# Fitting a minibinder to a bacterial cytosine methyltransferase

This site on a bacterial cytosine methyltransferase poses a problem of mixed chemistry. Its largely helical surface sets a tryptophan, a proline and several aliphatic side chains among threonines and charged residues. A binder has to cover the nonpolar parts without cutting polar groups off from water or hydrogen-bond partners. Every structure and effect described here is a computed prediction, not a measurement.

Target sequence: MDNYHNLPQKKEIRRTLRNTLTPAEATLWKALKGGQLTGRKFRRQHSAGAYILDFYCPEERLAIELDGAGHYTVSGNQHDAARTAYLNTLGIRVIRFENKLIWSALESVLQTIESKFHLI

Starting minibinder, 69 residues: GPSDLSDRLFRAISDETVARIRAEPDLDGRRIMAELYKDMIARDGDFSDELRNYFRRQLDEVLAEIDAQ

Predicted complex (target, then binder):
Amino acid sequence: MDNYHNLPQKKEIRRTLRNTLTPAEATLWKALKGGQLTGRKFRRQHSAGAYILDFYCPEERLAIELDGAGHYTVSGNQHDAARTAYLNTLGIRVIRFENKLIWSALESVLQTIESKFHLI
Amino acid sequence: GPSDLSDRLFRAISDETVARIRAEPDLDGRRIMAELYKDMIARDGDFSDELRNYFRRQLDEVLAEIDAQ
């Protein structure tokens, strides 16, 4: 028989789990939020067609995604290429960083993101 | 070496996350969230053991508080 765990508190827990950021994502977000990087506003979990983007700057049409080092496979790389190609058809540029760079080189990550901004 | 900015932000994120977990009114939810973060930081080999231990100790405190209920 099925387990009836649709009580409100269990539904709220499941929603919270779906919205949980990894430490690397949370760290990058804390550095991006509030227009801290050259006045550009980023959004989290932005919908673009069939995809949800980790971080997105509408002004720059720029998506930032973090990749875990333990998840690189041939299949994962092919999926990333198809995802990027689709987003490019929408005019969205994608930059990906390995999670380890958040810990070893955060300032360089931010400088790289900033370097992709269209300056006046 | 790790940047000073990333260390400060990691510790701030750790503190904020633990506060959010403690604010969860459902004890099962609190436990599930604390265990989720323990698993995530255990799997991530890219940040220092010092930072991992800082976060883990707080999560262990939460779990001990739940067990004392």
């Amino acid at each position: 028989m099925d387990n009836y765990h649709n009580l409100p508190q269990k539904k709220e827990i499941r929603r919270t789990l779906r919205n949980t950021l990894t430490p690397a994502e949370a760290t990058l977000w804390k550095a991006l939020k509030g227009g801290q990087l050259t006045g550009r506003k980023f959004r989290r979990q932005h919908s673009a067609g069939a995809y949800i983007l980790d971080f997105y700057c509408p002004e720059e049409r720029l998506a930032i995604e973090l990749d875990g080092a333990g998840h690189y496979t041939v299949s994962g790389n092919q999926h990333d290429a198809a995802r990027t190609a689709y987003l490019n058809t929408l005019g969205i540029r994608v930059i990906r960083f390995e999670n380890k760079l958040i810990w070893s080189a955060l300032e360089s990550v931010l400088q790289t993101i900033e370097s992709k901004f269209h300056l006046i | 070496g790790p940047s000073d900015l990333s260390d400060r932000l990691f510790r701030a994120i750790s503190d904020e996350t633990v506060a959010r977990i403690r604010a969860e009114p459902d004890l099962d939810g609190r436990r599930i969230m604390a265990e989720l973060y323990k698993d995530m930081i255990a799997r991530d080999g890219d940040f220092s053991d010092e930072l991992r231990n800082y976060f883990r100790r707080q999560l262990d405190e939460v779990l001990a508080e739940i067990d004392a209920q």

Each mutant is made from the baseline, the best design so far, and compared with it. All mutations are in the binder.

## Helix 2 and the loop beyond it

Problem: What happens when L5V/L36M changes helices 1 and 2 together?

Solution: The mutant is predicted to bind far worse. In the baseline, binder L5 rests on target L106 and binder L36 on target T20. Both replacements remain nonpolar but differ in shape. The mutant cannot be placed reliably on the target, and the pair does not show which mutation is responsible.

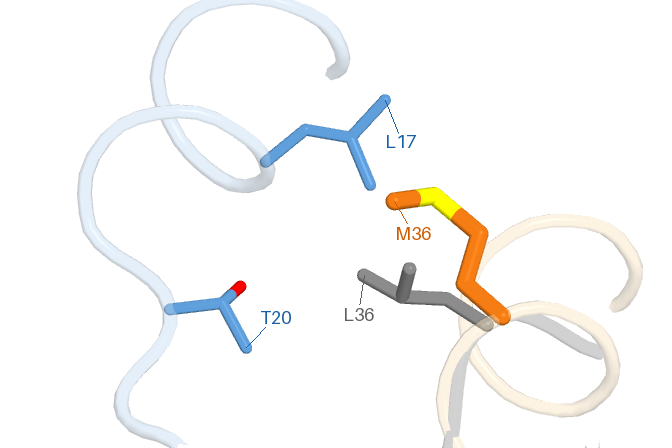
L36M is overlaid on the baseline pose, with the old side chain gray, the new one orange, and target L17 and T20 blue. In every panel, a dashed line is a polar contact in that particular model; the discussion ignores those that don't recur across predictions.

Problem: How does D44I, in the loop after helix 2, fare?

Solution: The predicted effect is strongly negative. Binder D44 only grazes target W103, and the isoleucine mutant has no dependable docked arrangement. So slight a contact does not explain the loss, though the loop may need a polar residue or tolerate branching near the backbone poorly.

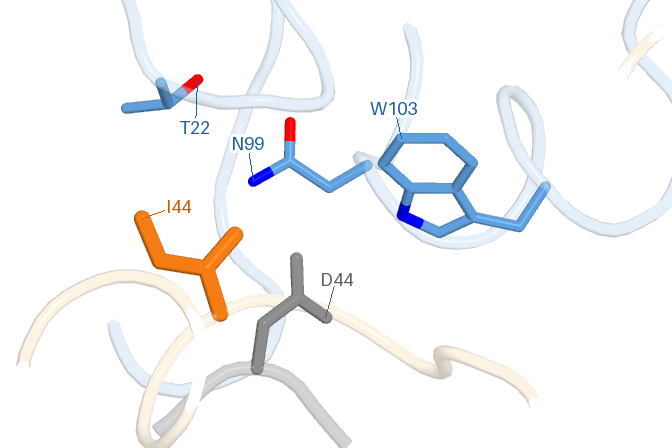
D44I is overlaid on the baseline pose near target T22, N99 and W103.

Problem: What does L36I do in helix 2?

Solution: It gives a poorer predicted binder. Leucine lies against target T20, whereas isoleucine's placement is uncertain. The two are isomers, which suggests that shape matters here as well as hydrophobicity.

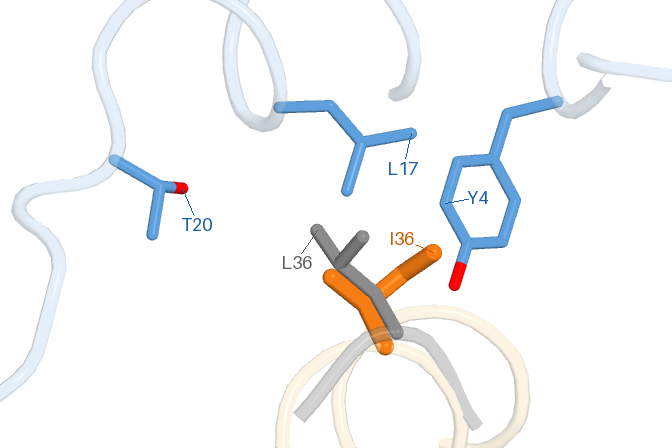
L36I is shown with target Y4, L17 and T20.

## Helix 1 and the N-terminus

Problem: What follows from I13E in helix 1?

Solution: This mutant is predicted to bind much worse, and its position on the target is unresolved. Binder I13 covers target A26 and K30. Glutamate could in principle pair with the lysine, but putting a charge into a nonpolar contact probably costs more than pairing returns.

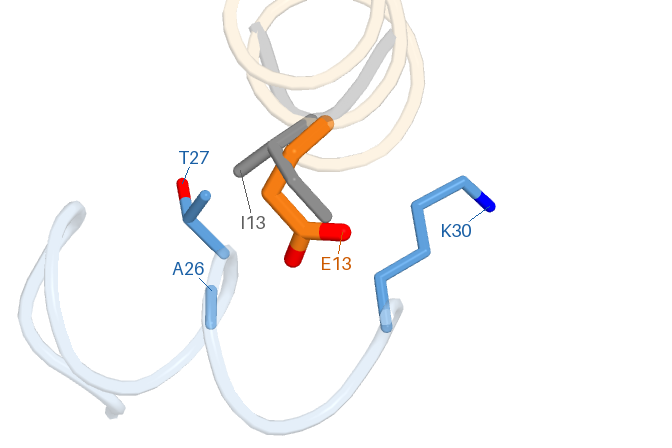
I13E is overlaid on the baseline pose beside target A26, T27 and K30.

Problem: How does G1D, at the binder's N-terminus, compare?

Solution: It is a far poorer predicted binder. Binder G1 has no lasting contact with the target, and the aspartate mutant yields no reliable complex. The contacts do not explain this result.

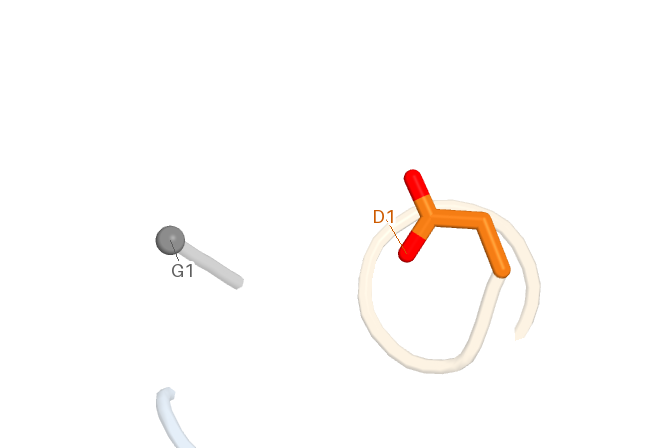
G1D is overlaid on the baseline pose, with no target residue near enough to draw.

## Around target W103

Problem: What is the effect of F47Y, in the loop before helix 3?

Solution: The predicted effect is strongly negative. Binder F47 leans on target W103, while the tyrosine mutant cannot be confidently positioned. The added hydroxyl may make the side chain too long or too polar for the space beside the indole ring.

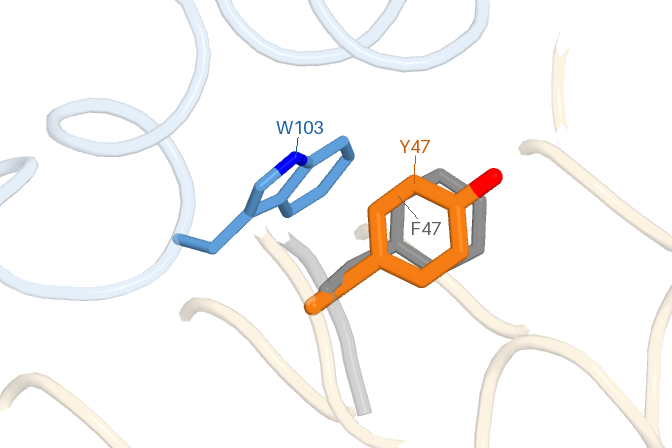
F47Y is shown with target W103.

Problem: What is the effect of F47L at the same position?

Solution: The mutant is predicted to bind far better and becomes the baseline. Leucine keeps the contact with target W103. Binder S3 gains a backbone-to-backbone hydrogen bond with that tryptophan and a hydrogen bond to target E107, and binder F10 reaches target P23. Binder L9, A12 and D26 lose contact with target T27, K30 and I13, respectively. A smaller nonpolar side chain plausibly lets the binder settle more snugly around the tryptophan.

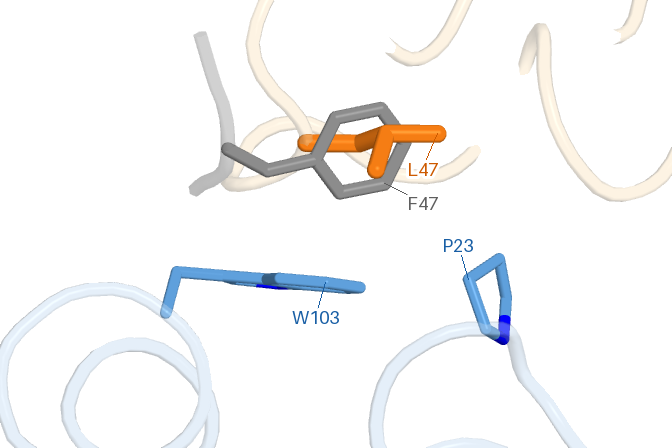
F47L is shown with target P23 and W103.

Problem: What does S6A do in helix 1?

Solution: It gives a better predicted binder and is carried forward. Alanine gives up serine's hydrogen bond to the backbone of target W103 but still touches target W103 and L106. Elsewhere, binder Y37 shifts from target T16 to L17. In these nonpolar surroundings, the hydrogen bond may not repay the cost of stripping water from a hydroxyl.

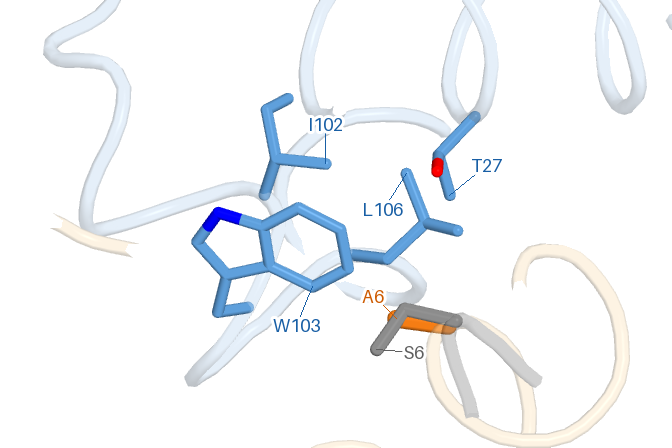
S6A is shown with target T27, I102, W103 and L106.

Problem: How does S3W/L9D, in the N-terminal loop and helix 1, fare?

Solution: The pair is predicted to bind far worse, with no trustworthy placement. In the baseline, binder S3 hydrogen-bonds to target W103 and E107, and binder L9 lies against target K30 and A31. Tryptophan replaces a small hydroxyl-bearing residue with a bulky ring, while aspartate brings charge to a packing position and favors helices less. Either could be responsible.

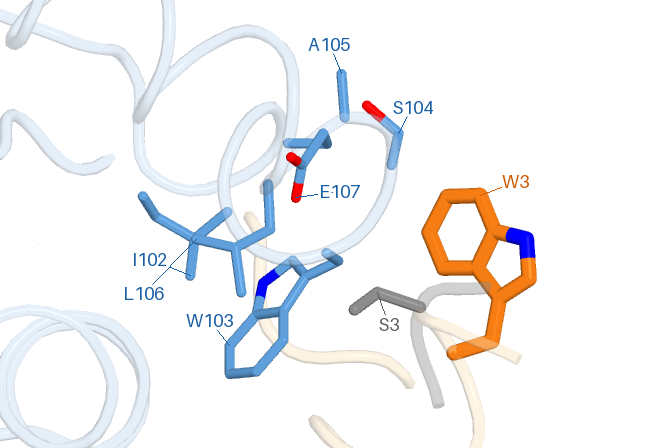
S3W is shown with target I102, W103, S104, A105, L106 and E107.

## The surface at target L17 and T20

Problem: What follows from Y37Q in helix 2?

Solution: The predicted effect is about neutral, and the baseline keeps tyrosine. Its ring covers target L17 and T20, whereas glutamine only brushes T20. Binder I32, L36 and M40 pick up contacts with target L17, T20 and L21, respectively, while binder D44 and L47 leave target P23. The neighbors in helix 2 appear to compensate for the missing ring.

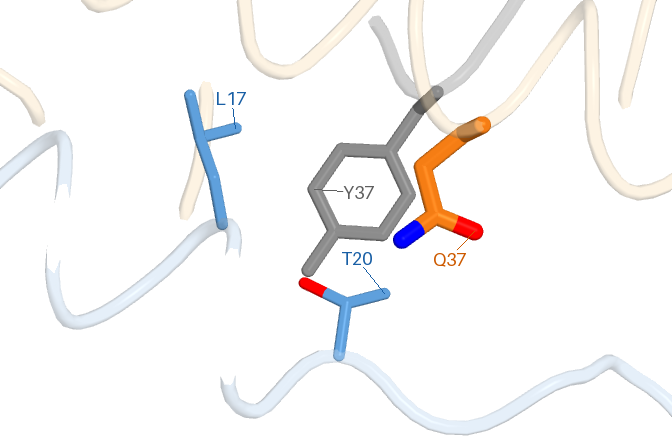
Y37Q is shown with target L17 and T20.

Problem: What happens with L36F/S48P, in helix 2 and the following loop?

Solution: The predicted effect is positive, and both mutations enter the baseline. Binder L36 touches target L17 at this stage, and phenylalanine spans both L17 and T20. Binder S48 has no stable contact, but proline meets target W103. Binder D46 also gains hydrogen bonds to target N99 and, through the backbone, W103. Wider coverage by the ring and a stiffer loop are both plausible causes, and this mutant cannot separate them.

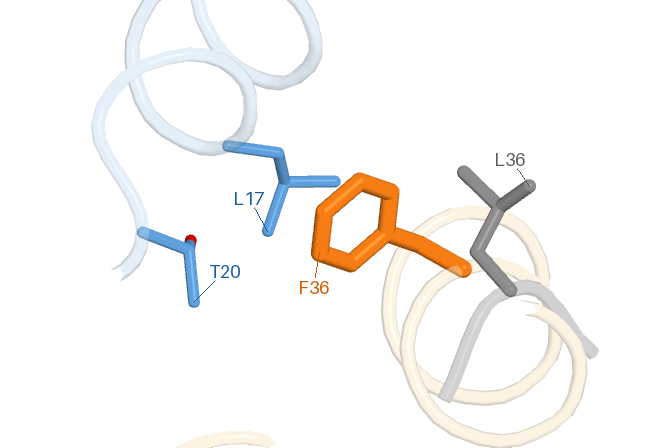
L36F is shown with target L17 and T20.

## The start of helix 1 and the connecting loops

Problem: How does A6Y/E24L, in helix 1 and the loop after it, compare?

Solution: It is a far poorer predicted binder. Tyrosine keeps alanine's contacts with target W103 and L106 and adds T27 and I102, but binder F10 loses target W103. Binder I32 and Y37 also part from target R14 and L17. Meanwhile, leucine forfeits binder E24's hydrogen bond to target Q9 and its contact with target I13. The tyrosine may wedge the surfaces apart, although the loss of glutamate could matter as much.

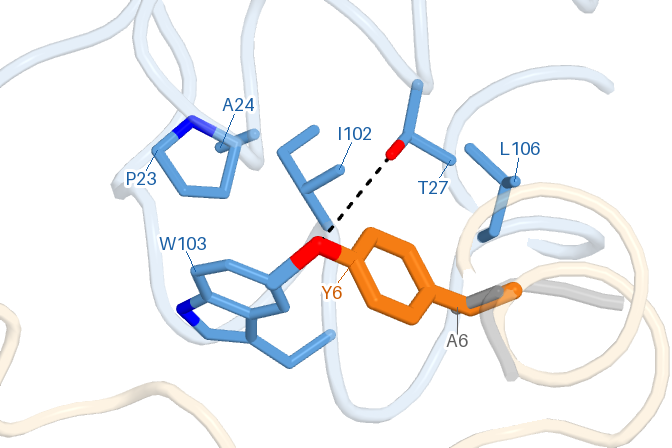
A6Y is shown with target P23, A24, T27, I102, W103 and L106.

Problem: What does L5V do on its own in helix 1?

Solution: It is predicted to bind about as well, so the baseline stands. Valine retains the contact with target L106 but loses leucine's packing and backbone hydrogen bond with target E107. The backbone hydrogen bond between binder D46 and target W103 also disappears. This tolerance casts suspicion on L36M in the earlier pair, though the baselines differ.

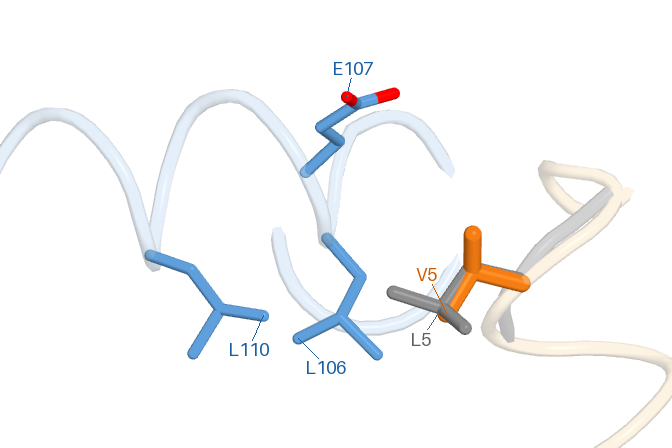
L5V is shown with target L106, E107 and L110.

Problem: What is the effect of A6G in helix 1?

Solution: Predicted binding is essentially unchanged, and alanine stays. Where alanine sits against target W103 and L106, glycine only skims these residues along with T27 and I102. Binder S3 gains contacts with target S104 and A105, perhaps offsetting the loss. Across the variants here, being small and lacking a hydroxyl seems to matter more than having a methyl group.

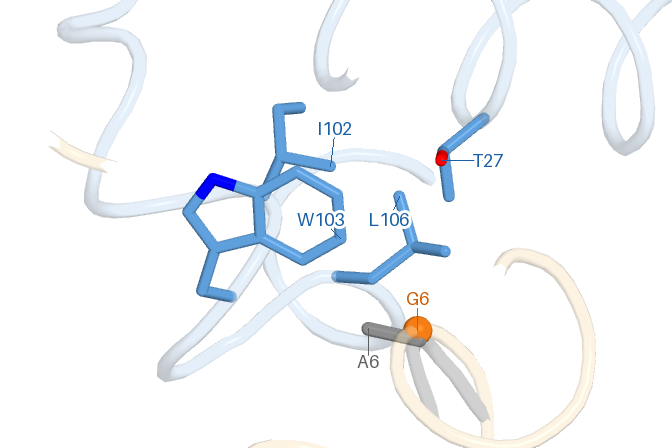
A6G is shown with target T27, I102, W103 and L106.

Problem: How does D44Q, in the loop after helix 2, fare?

Solution: It is a comparable predicted binder and is not adopted. Aspartate and glutamine both touch target P23, although the mutant loses the backbone hydrogen bond between binder D46 and target W103. The negative charge appears dispensable. Polarity or the lack of a branch near the backbone may distinguish glutamine from isoleucine, which is tested on a different baseline.

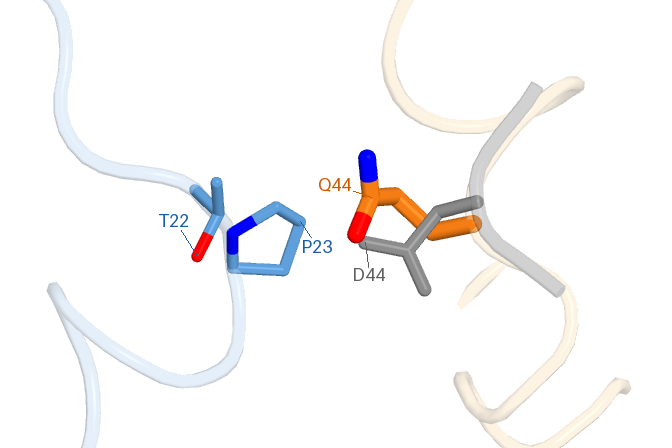
D44Q is shown with target T22 and P23.

Problem: What follows from L5N in helix 1?

Solution: The predicted effect is roughly neutral, and leucine remains. Asparagine still meets target L106 but loses the contacts with target E107, as does binder S3. Binder L9 regains target T27. Tolerance of both valine and asparagine suggests a partly exposed position at the interface's rim.

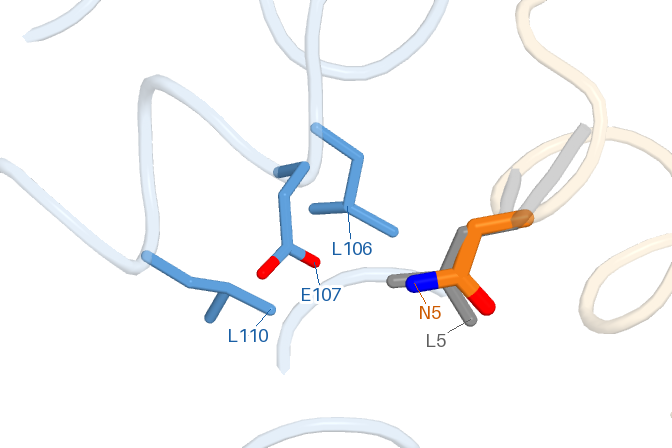
L5N is shown with target L106, E107 and L110.

## The whole interface

The best design overall carries S6A/L36F/F47L/S48P. It is predicted to bind far better than the start, and its interface is modelled with confidence.

Final sequence: GPSDLADRLFRAISDETVARIRAEPDLDGRRIMAEFYKDMIARDGDLPDELRNYFRRQLDEVLAEIDAQ

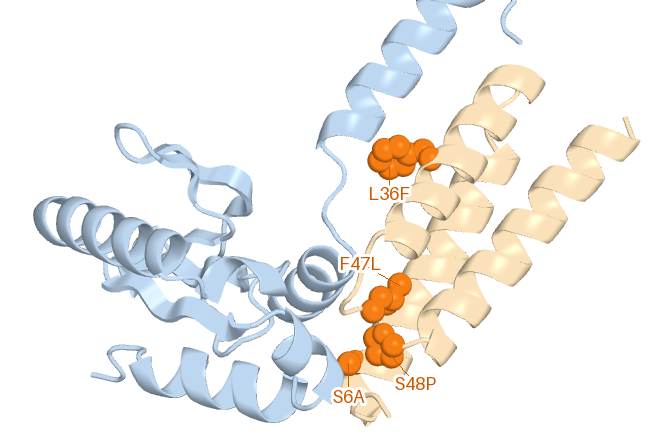
The final complex shows the target in pale blue and the binder in pale orange, with side chains that differ from the start as orange spheres.

The predictions favor a close, nonpolar fit around target W103, supplied by binder A6, F10, L47, P48 and L51 and edged by hydrogen bonds from binder S3 and D46. The clearest preferences are leucine over an aromatic ring at binder position 47, and alanine or glycine at position 6. Along helix 1, nonpolar L9 and I13 cover the stretch from target A26 to A31, while binder E16 forms a salt bridge with target K30. Binder F36 covers target L17 and T20, though its predicted benefit is seen only together with P48.

Binder position 5 tolerates valine or asparagine, and positions 37 and 44 accept glutamine. The predictions disfavor glutamate at 13, isoleucine at 36 or 44, tyrosine at 47 and, for unexplained reasons, aspartate at 1. Bulky rings at 3 or 6, aspartate at 9, leucine at 24 and methionine at 36 also warrant caution, although the evidence against them comes only from paired mutations.